The binder, a nanobody, covers a greasy strand on the target's surface, along with the loop that follows it and the helices on either side. The target is a peptidyl-prolyl cis-trans isomerase from Bacteroidales, an enzyme that speeds the flipping of the peptide bond before proline. Everything below, structures and outcomes alike, is what a structure prediction model expects; none of it is measured, and real binding may differ.

Target sequence: MPQVDNTYKLRNQEFLQEYAQKPGVKIMFNGVMYREISKGNGPKPSPKSFVTVHYVGKLINGKVFDQTQKGRPATFRLNELITGWITSLREMPCGSRWEIVIPYNLGYGSRPSGPIKAFSTLIFDITLLDVR

Starting nanobody: QVQLVETGGGLVQPGGSLRLSCAASGFTFSDYGMGWARQVPGKGLEWVSYISFEGWSAYQDSVKGRFTISRDNAKSTVYLQMNSLKPEDTAVYYCATAYFDESDREYKLSWGQGTQVTVSS

Backbone model:
């Protein structure tokens, strides 16, 4: 059997447990957690929507693995993104800014993906700027 | 095909305890997180607790320290131990899971029938 780094996997799981205890944290029953930094009043995306966002994505050690640059938001087709984004953004009113915590099974899974090690919890700060 | 069946509700005095159980079938229980939500009379549905497939757990603020979620994968059952019950806990309690539906290739939310918990003197 291939060897799995159980220490890193456990640290990512412990992060989820600790985040779940913070005040104001809400959870979806697939395990995605979030905290509303600010509330928007616009429409929520549908599965076929294009979403325009600013975001910063971090690992549990604080390392940024992906982000938009200031003034240069990204536009994505929602159905093409990782599951944790799809389920989260479906619940975000346009104009909202959320911190979103994604367990690995709804992110990049049990295999490495570029700079993201297997079993990584993903922490995103996402501002939803537009829904089309 | 997915079935969730809650038991353990009832009438209890303030300060009392109840243990809810949810028997699950029709999916690979050990691969999925399980949750509890409640429908308070005159109010919307609110989440109560969640336990992941790996065993980490979460609680809404109003029940932290009083409620404990647990699971037994061998019995395909999730539990909610409710201690120090208050009249505000009166609700229909539902077991829930978001499972991956292979035919539609998406996560779907499934609910049980609910069990009534009434906290009253």
């Amino acid at each position: 059997m291939p060897q799995v780094d159980n220490t890193y996997k456990l640290r990512n799981q412990e992060f989820l447990q600790e985040y779940a205890q913070k005040p104001g944290v809400k959870i979806m029953f697939n395990g995605v957690m979030y905290r509303e930094i600010s509330k928007g009043n616009g429409p929520k995306p549908s599965p076929k929507s294009f979403v325009t966002v600013h975001y910063v994505g971090k690992l549990i050690n604080g390392k940024v693995f992906d982000q938009t640059q200031k003034g240069r938001p990204a536009t994505f087709r929602l159905n093409e993104l990782i599951t944790g984004w799809i389920t989260s953004l479906r619940e975000m009113p346009c104009g909202s800014r959320w911190e979103i915590v994604i367990p690995y099974n709804l992110g990049y899974g049990s295999r490495p993906s570029g700079p993201i090690k297997a079993f990584s919890t993903l922490i995103f700060d996402i501002t939803l700027l537009d829904v089309r | 095909q997915v079935q969730l069946v809650e038991t353990g509700g009832g009438l209890v005095q303030p300060g009392g305890s109840l243990r809810l159980s949810c028997a699950a079938s029709g999916f690979t229980f050990s691969d999925y997180g399980m949750g509890w939500a409640r429908q308070v009379p005159g109010k919307g549905l609110e989440w109560v607790s969640y336990i992941s497939f790996e065993g980490w757990s979460a609680y809404q603020d109003s029940v932290k320290g009083r409620f404990t979620i647990s699971r037994d994968n061998a019995k395909s059952t999730v539990y909610l131990q409710m201690n120090s019950l208050k009249p505000e806990d009166t609700a229909v309690y539902y077991c829930a899971t978001a499972y991956f539906d292979e035919s539609d290739r998406e996560y779907k939310l499934s609910w049980g029938q609910g069990t009534q918990v009434t906290v009253s003197s």

Residues are numbered sequentially along each chain, not by an antibody scheme. The centre of the modelled site is the target's Phe29, which meets binder residues Ala37, Trp47, Tyr50, Ala96, Ala98, Leu109 and Trp111. Around it, binder Trp56 covers target Leu16, Gln17, Ile27, Gly31 and Met33, and binder Tyr107 reaches target Thr83 and Leu106. At the polar edge, binder Glu54 pairs with target Lys9 and Tyr104, while binder Lys64 holds target Gln21.

### Variant 1: p.Gly35Asp

Gly35 sits in CDR1, beneath the main contact surface, and only grazes the target's Phe29. The mutation gives it a charged side chain. This variant is predicted to bind far worse than the starting design, which remains the running best. The model finds no reliable placement for Asp35, perhaps because a negative charge is poorly suited to a spot beside an aromatic ring.

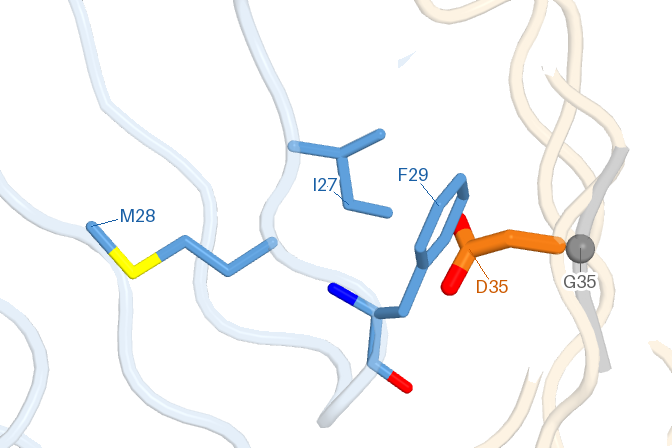
p.Gly35Asp laid onto the earlier design's pose, near target Ile27, Met28 and Phe29, with the old side chain in gray, the new one in orange and the target's residues in blue. In every panel, a dashed line is a polar contact in that particular model; the discussion ignores those that don't recur across predictions.

### Variant 2: p.Gly33Thr

Gly33, also in CDR1, likewise makes only slight contact with target Phe29. Threonine adds a small, branched side chain. The variant ranks far lower than the running best, and the starting design stays in place. Again the new residue has no dependable modelled position. The likely problem is bulk where glycine had left room.

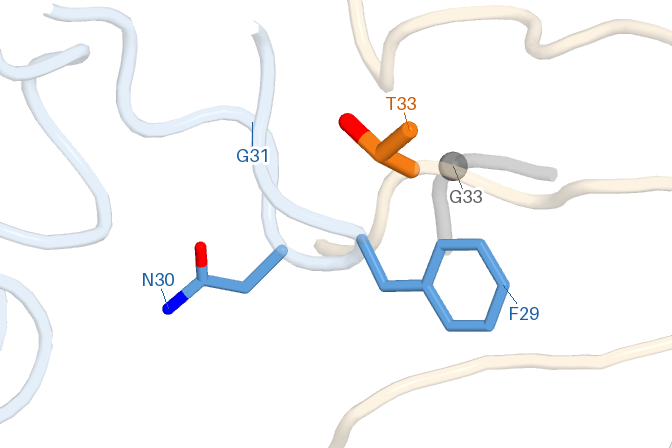
p.Gly33Thr, with target Phe29, Asn30 and Gly31.

### Variant 3: p.Glu54Ser

In CDR2, Glu54 forms a salt bridge with target Lys9 and both hydrogen-bonds to and packs against target Tyr104. Serine is shorter and uncharged. Predicted binding is greatly reduced, so the mutation is not carried forward. No trustworthy pose emerges for Ser54. Serine cannot form a salt bridge with the lysine, which probably accounts for at least part of the loss.

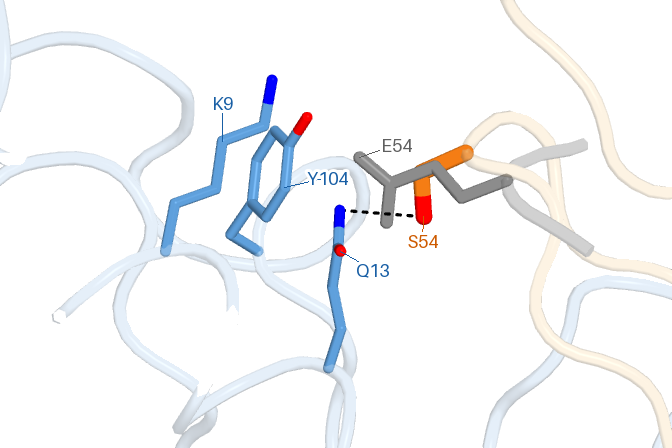
p.Glu54Ser, with target Lys9, Gln13 and Tyr104.

### Variant 4: p.Tyr50His

Tyr50 lies in CDR2 against the centre of the site, packing on target Ile27, Phe29, Asn30 and Gly31. Histidine keeps an aromatic ring, but a smaller and more polar one. The variant ranks far worse, and the running best is unchanged. His50 keeps only the contact with target Ile27. Elsewhere, binder Glu54 loses its salt bridge with target Lys9, and new contacts from binder Asp31 and Glu106 do not make up the difference. A smaller ring plausibly covers too little of this surface.

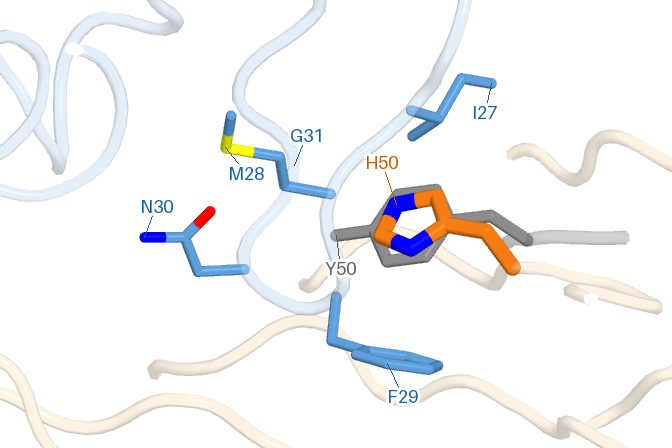
p.Tyr50His, with target Ile27, Met28, Phe29, Asn30 and Gly31.

### Variant 5: p.Gly33Asp

This mutation returns to Gly33, with its slight touch on target Phe29, and installs a charged side chain. The variant is predicted to bind worse than the starting design, which is kept. Asp33 just reaches target Asn30 and Asn105. Binder Arg105 gains hydrogen bonds to the backbone of target Asn79 and Leu81, yet the ranking still falls. As with threonine, the likely cost is placing any side chain where glycine had none.

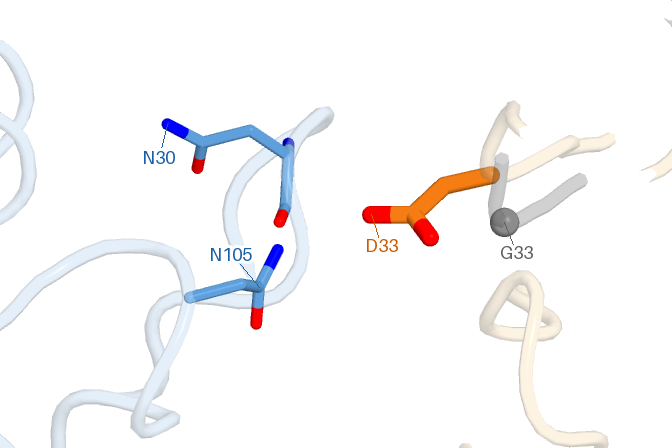
p.Gly33Asp, with target Asn30 and Asn105.

### Variant 6: p.Arg105Lys

Arg105 is in CDR3 and has no steady contact with the target in the starting design. Lysine preserves the positive charge. Predicted binding is essentially unchanged, and the starting design is retained. Lys105 has no steady contact either, so a swap of like charge with little to disturb would be expected to matter little.

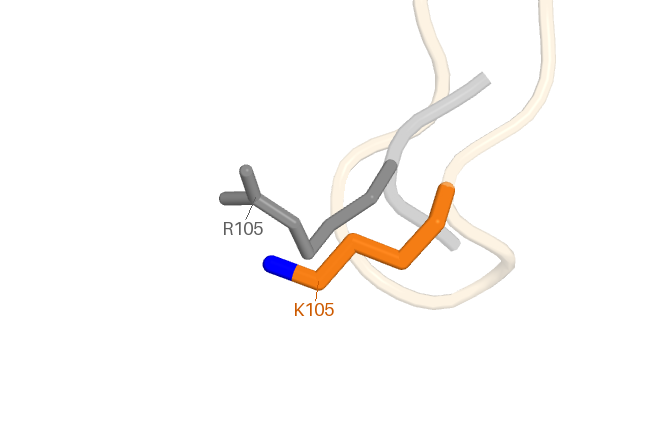
p.Arg105Lys, with no target residue close enough to be drawn.

### Variant 7: p.Tyr50Ser

Here Tyr50, with its packing on target Ile27, Phe29, Asn30 and Gly31, gives way to a small polar residue. The variant ranks far below the running best and is set aside. Ser50 has no confident modelled position. It lacks the ring that covered this greasy patch, which is the probable reason for the drop.

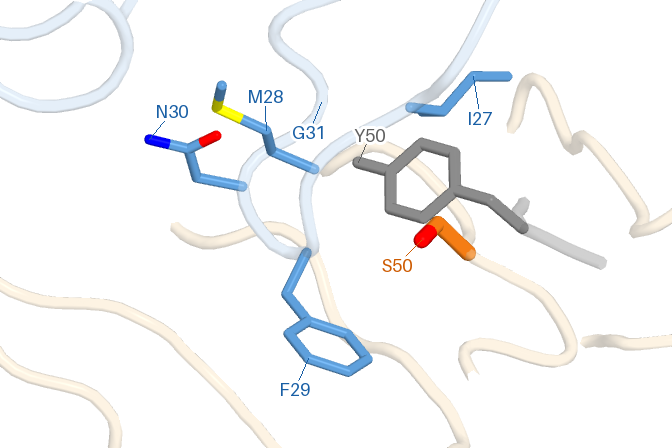
p.Tyr50Ser, with target Ile27, Met28, Phe29, Asn30 and Gly31.

### Variant 8: p.Tyr50Arg

The same tyrosine is now exchanged for arginine, which is long and positively charged. A large predicted loss follows, and the starting design still stands. The model cannot place Arg50 with confidence. Length alone does not seem to replace an aromatic ring here, and a charge is a poor match for target Ile27 and Phe29.

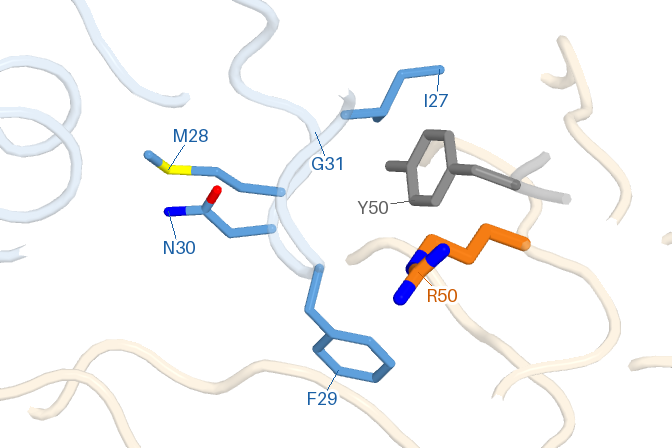
p.Tyr50Arg, with target Ile27, Met28, Phe29, Asn30 and Gly31.

### Variant 9: p.Ser57Thr

Ser57, near the end of CDR2, uses its backbone to hydrogen-bond with target Gln17. Threonine keeps the hydroxyl and adds a methyl group. This variant is predicted to bind better, and it becomes the running best. Thr57 is modelled lightly touching target Gln17, Ala20 and Gln21. These faint contacts do not really explain the gain, though the extra methyl may help fill space beside the helix.

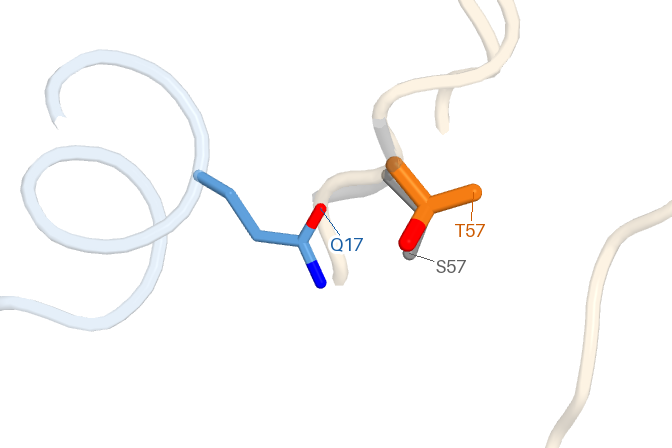
p.Ser57Thr, with target Gln17.

### Variant 10: p.Phe53Thr

From here the comparison is with the design carrying Thr57. Phe53, in CDR2, packs on target Asn105; threonine is smaller and not aromatic. The variant ranks about level with the running best, which is kept. Thr53 has no steady contact. Binder Glu54 shifts from target Tyr104 towards Gln13, and binder Phe100 now packs on target Thr83. The phenylalanine's single contact, with a polar residue, may simply contribute little.

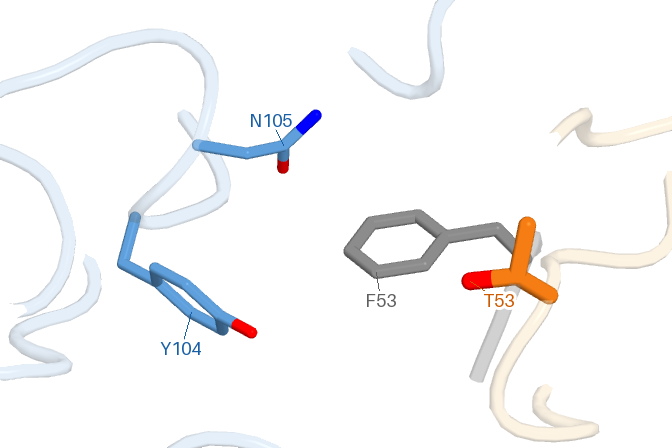
p.Phe53Thr, with target Tyr104 and Asn105.

### Variant 11: p.Tyr50Trp

In the running best, Tyr50 packs on target Ile27, Phe29 and Gly31, and its side chain hydrogen-bonds to the backbone of Gly31. Tryptophan is aromatic too, but larger. Predicted binding is much reduced, and the mutation is dropped. Trp50 keeps the packing but hydrogen-bonds to the backbone of target Phe29 instead, while binder Trp56 loses target Ile27 and Gly31. The larger ring system may crowd its neighbour.

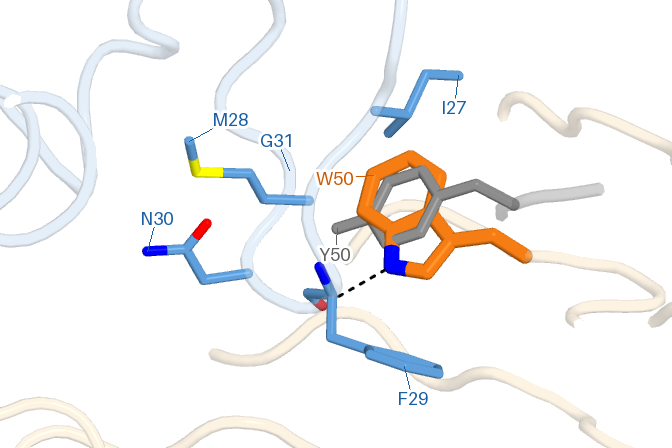
p.Tyr50Trp, with target Ile27, Met28, Phe29, Asn30 and Gly31.

### Variant 12: p.Tyr50Leu

Leucine offers the same site a greasy side chain with neither a ring nor a hydroxyl, in place of the tyrosine that packs on target Ile27, Phe29 and Gly31. The variant ranks far worse, leaving the Thr57 design in front. Leu50 receives no reliable pose. Greasiness by itself appears insufficient: leucine cannot make the tyrosine's hydrogen bond to target Gly31.

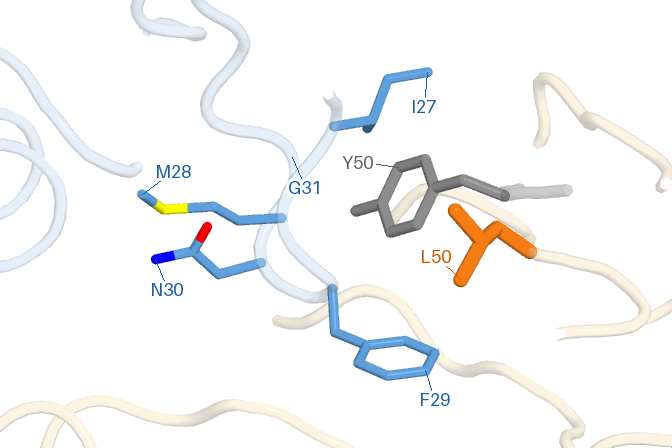
p.Tyr50Leu, with target Ile27, Met28, Phe29, Asn30 and Gly31.

### Variant 13: p.Gly35Leu

Gly35 is tried again, this time with a large, uncharged side chain where glycine only brushed target Phe29. The variant is predicted to bind worse, and the running best holds. Leu35 does pack on Phe29, but binder Ala37 and Ala96 lose their own packing there. The added bulk probably displaces contacts that were already working.

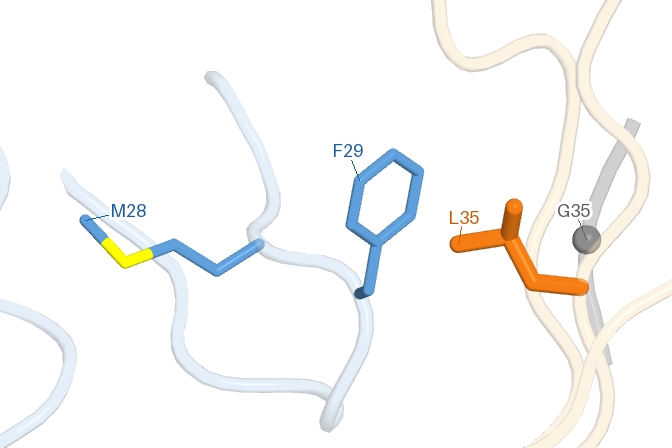
p.Gly35Leu, with target Met28 and Phe29.

### Variant 14: p.Tyr99His

Tyr99, in CDR3, has no steady contact with the target. Histidine is a smaller, more polar ring. The variant ranks better, and His99 joins Thr57 in the new running best. His99 touches nothing on the target either. Nearby, binder Phe100 packs on target Thr83, and binder Arg105 hydrogen-bonds to the backbone of target Asn79 and Leu81. Similar gains also appear in variants that rank lower, so they do not settle why this one improves.

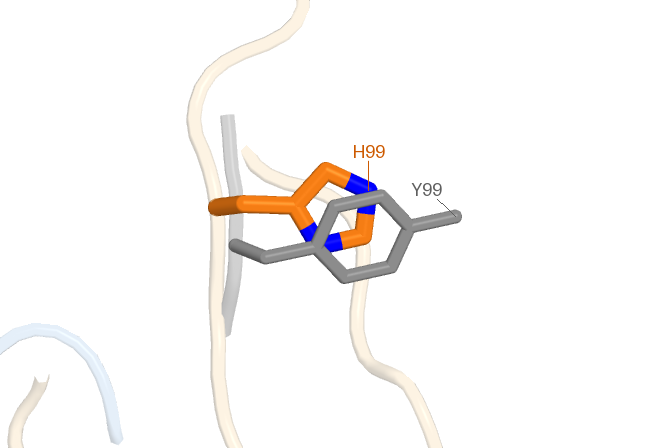
p.Tyr99His, with no target residue close enough to be drawn.

### Variant 15: p.Thr57Pro

Made on the design with Thr57 and His99, this mutation replaces the threonine whose backbone hydrogen-bonds with target Gln17. Predicted binding is far worse, and proline is not kept. Pro57 has no steady contact, and binder Glu54 loses its salt bridge with target Lys9. Proline stiffens the backbone and limits its hydrogen bonding, a likely reason for the loss.

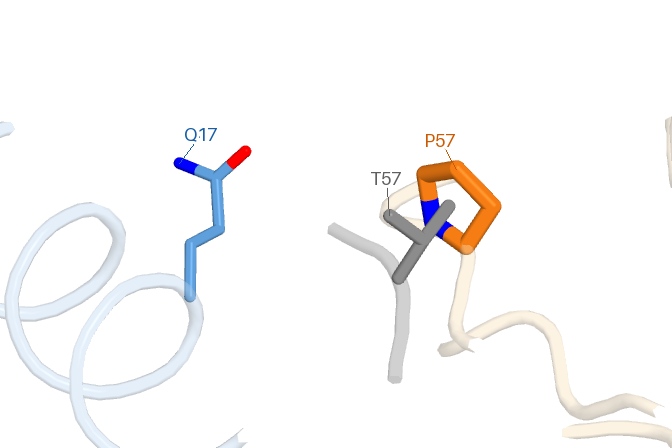
p.Thr57Pro, with target Gln17.

### The overall best and what this target wants

The overall best is the starting nanobody with p.Ser57Thr and p.Tyr99His, and it ranks far better than the start.

Final nanobody: QVQLVETGGGLVQPGGSLRLSCAASGFTFSDYGMGWARQVPGKGLEWVSYISFEGWTAYQDSVKGRFTISRDNAKSTVYLQMNSLKPEDTAVYYCATAHFDESDREYKLSWGQGTQVTVSS

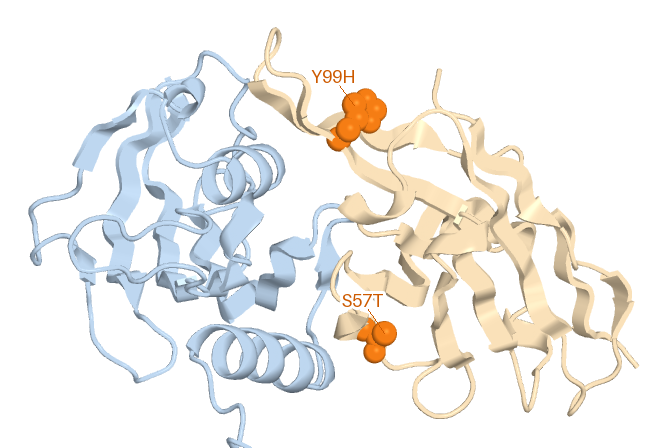
The whole final complex, target in pale blue and binder in pale orange, with the side chains of Thr57 and His99 as orange spheres.

The predictions favor a binder built around the target's Phe29 and the strand beside it. Position 50 carries the most evidence: tyrosine outranks histidine, serine, arginine, tryptophan and leucine, each by a wide margin, so neither a ring, nor length, nor greasiness is enough alone. Positions 33 and 35 favor glycine; every side chain tried there costs predicted binding, whether charged or not.

At position 54, an acidic residue facing target Lys9 is favored, though serine is the only alternative tested. Position 57 favors threonine over serine and strongly disfavors proline. Position 53 looks tolerant, since losing the phenylalanine changes little.

In CDR3, histidine at 99 is favored for reasons the contacts leave open. Lysine at 105 is neutral in the starting design, but in the final model Arg105 bonds to the backbone of target Asn79 and Leu81, so that tolerance may not carry over. The final model also pairs binder Glu106 with target Arg90, a contact no variant tests directly.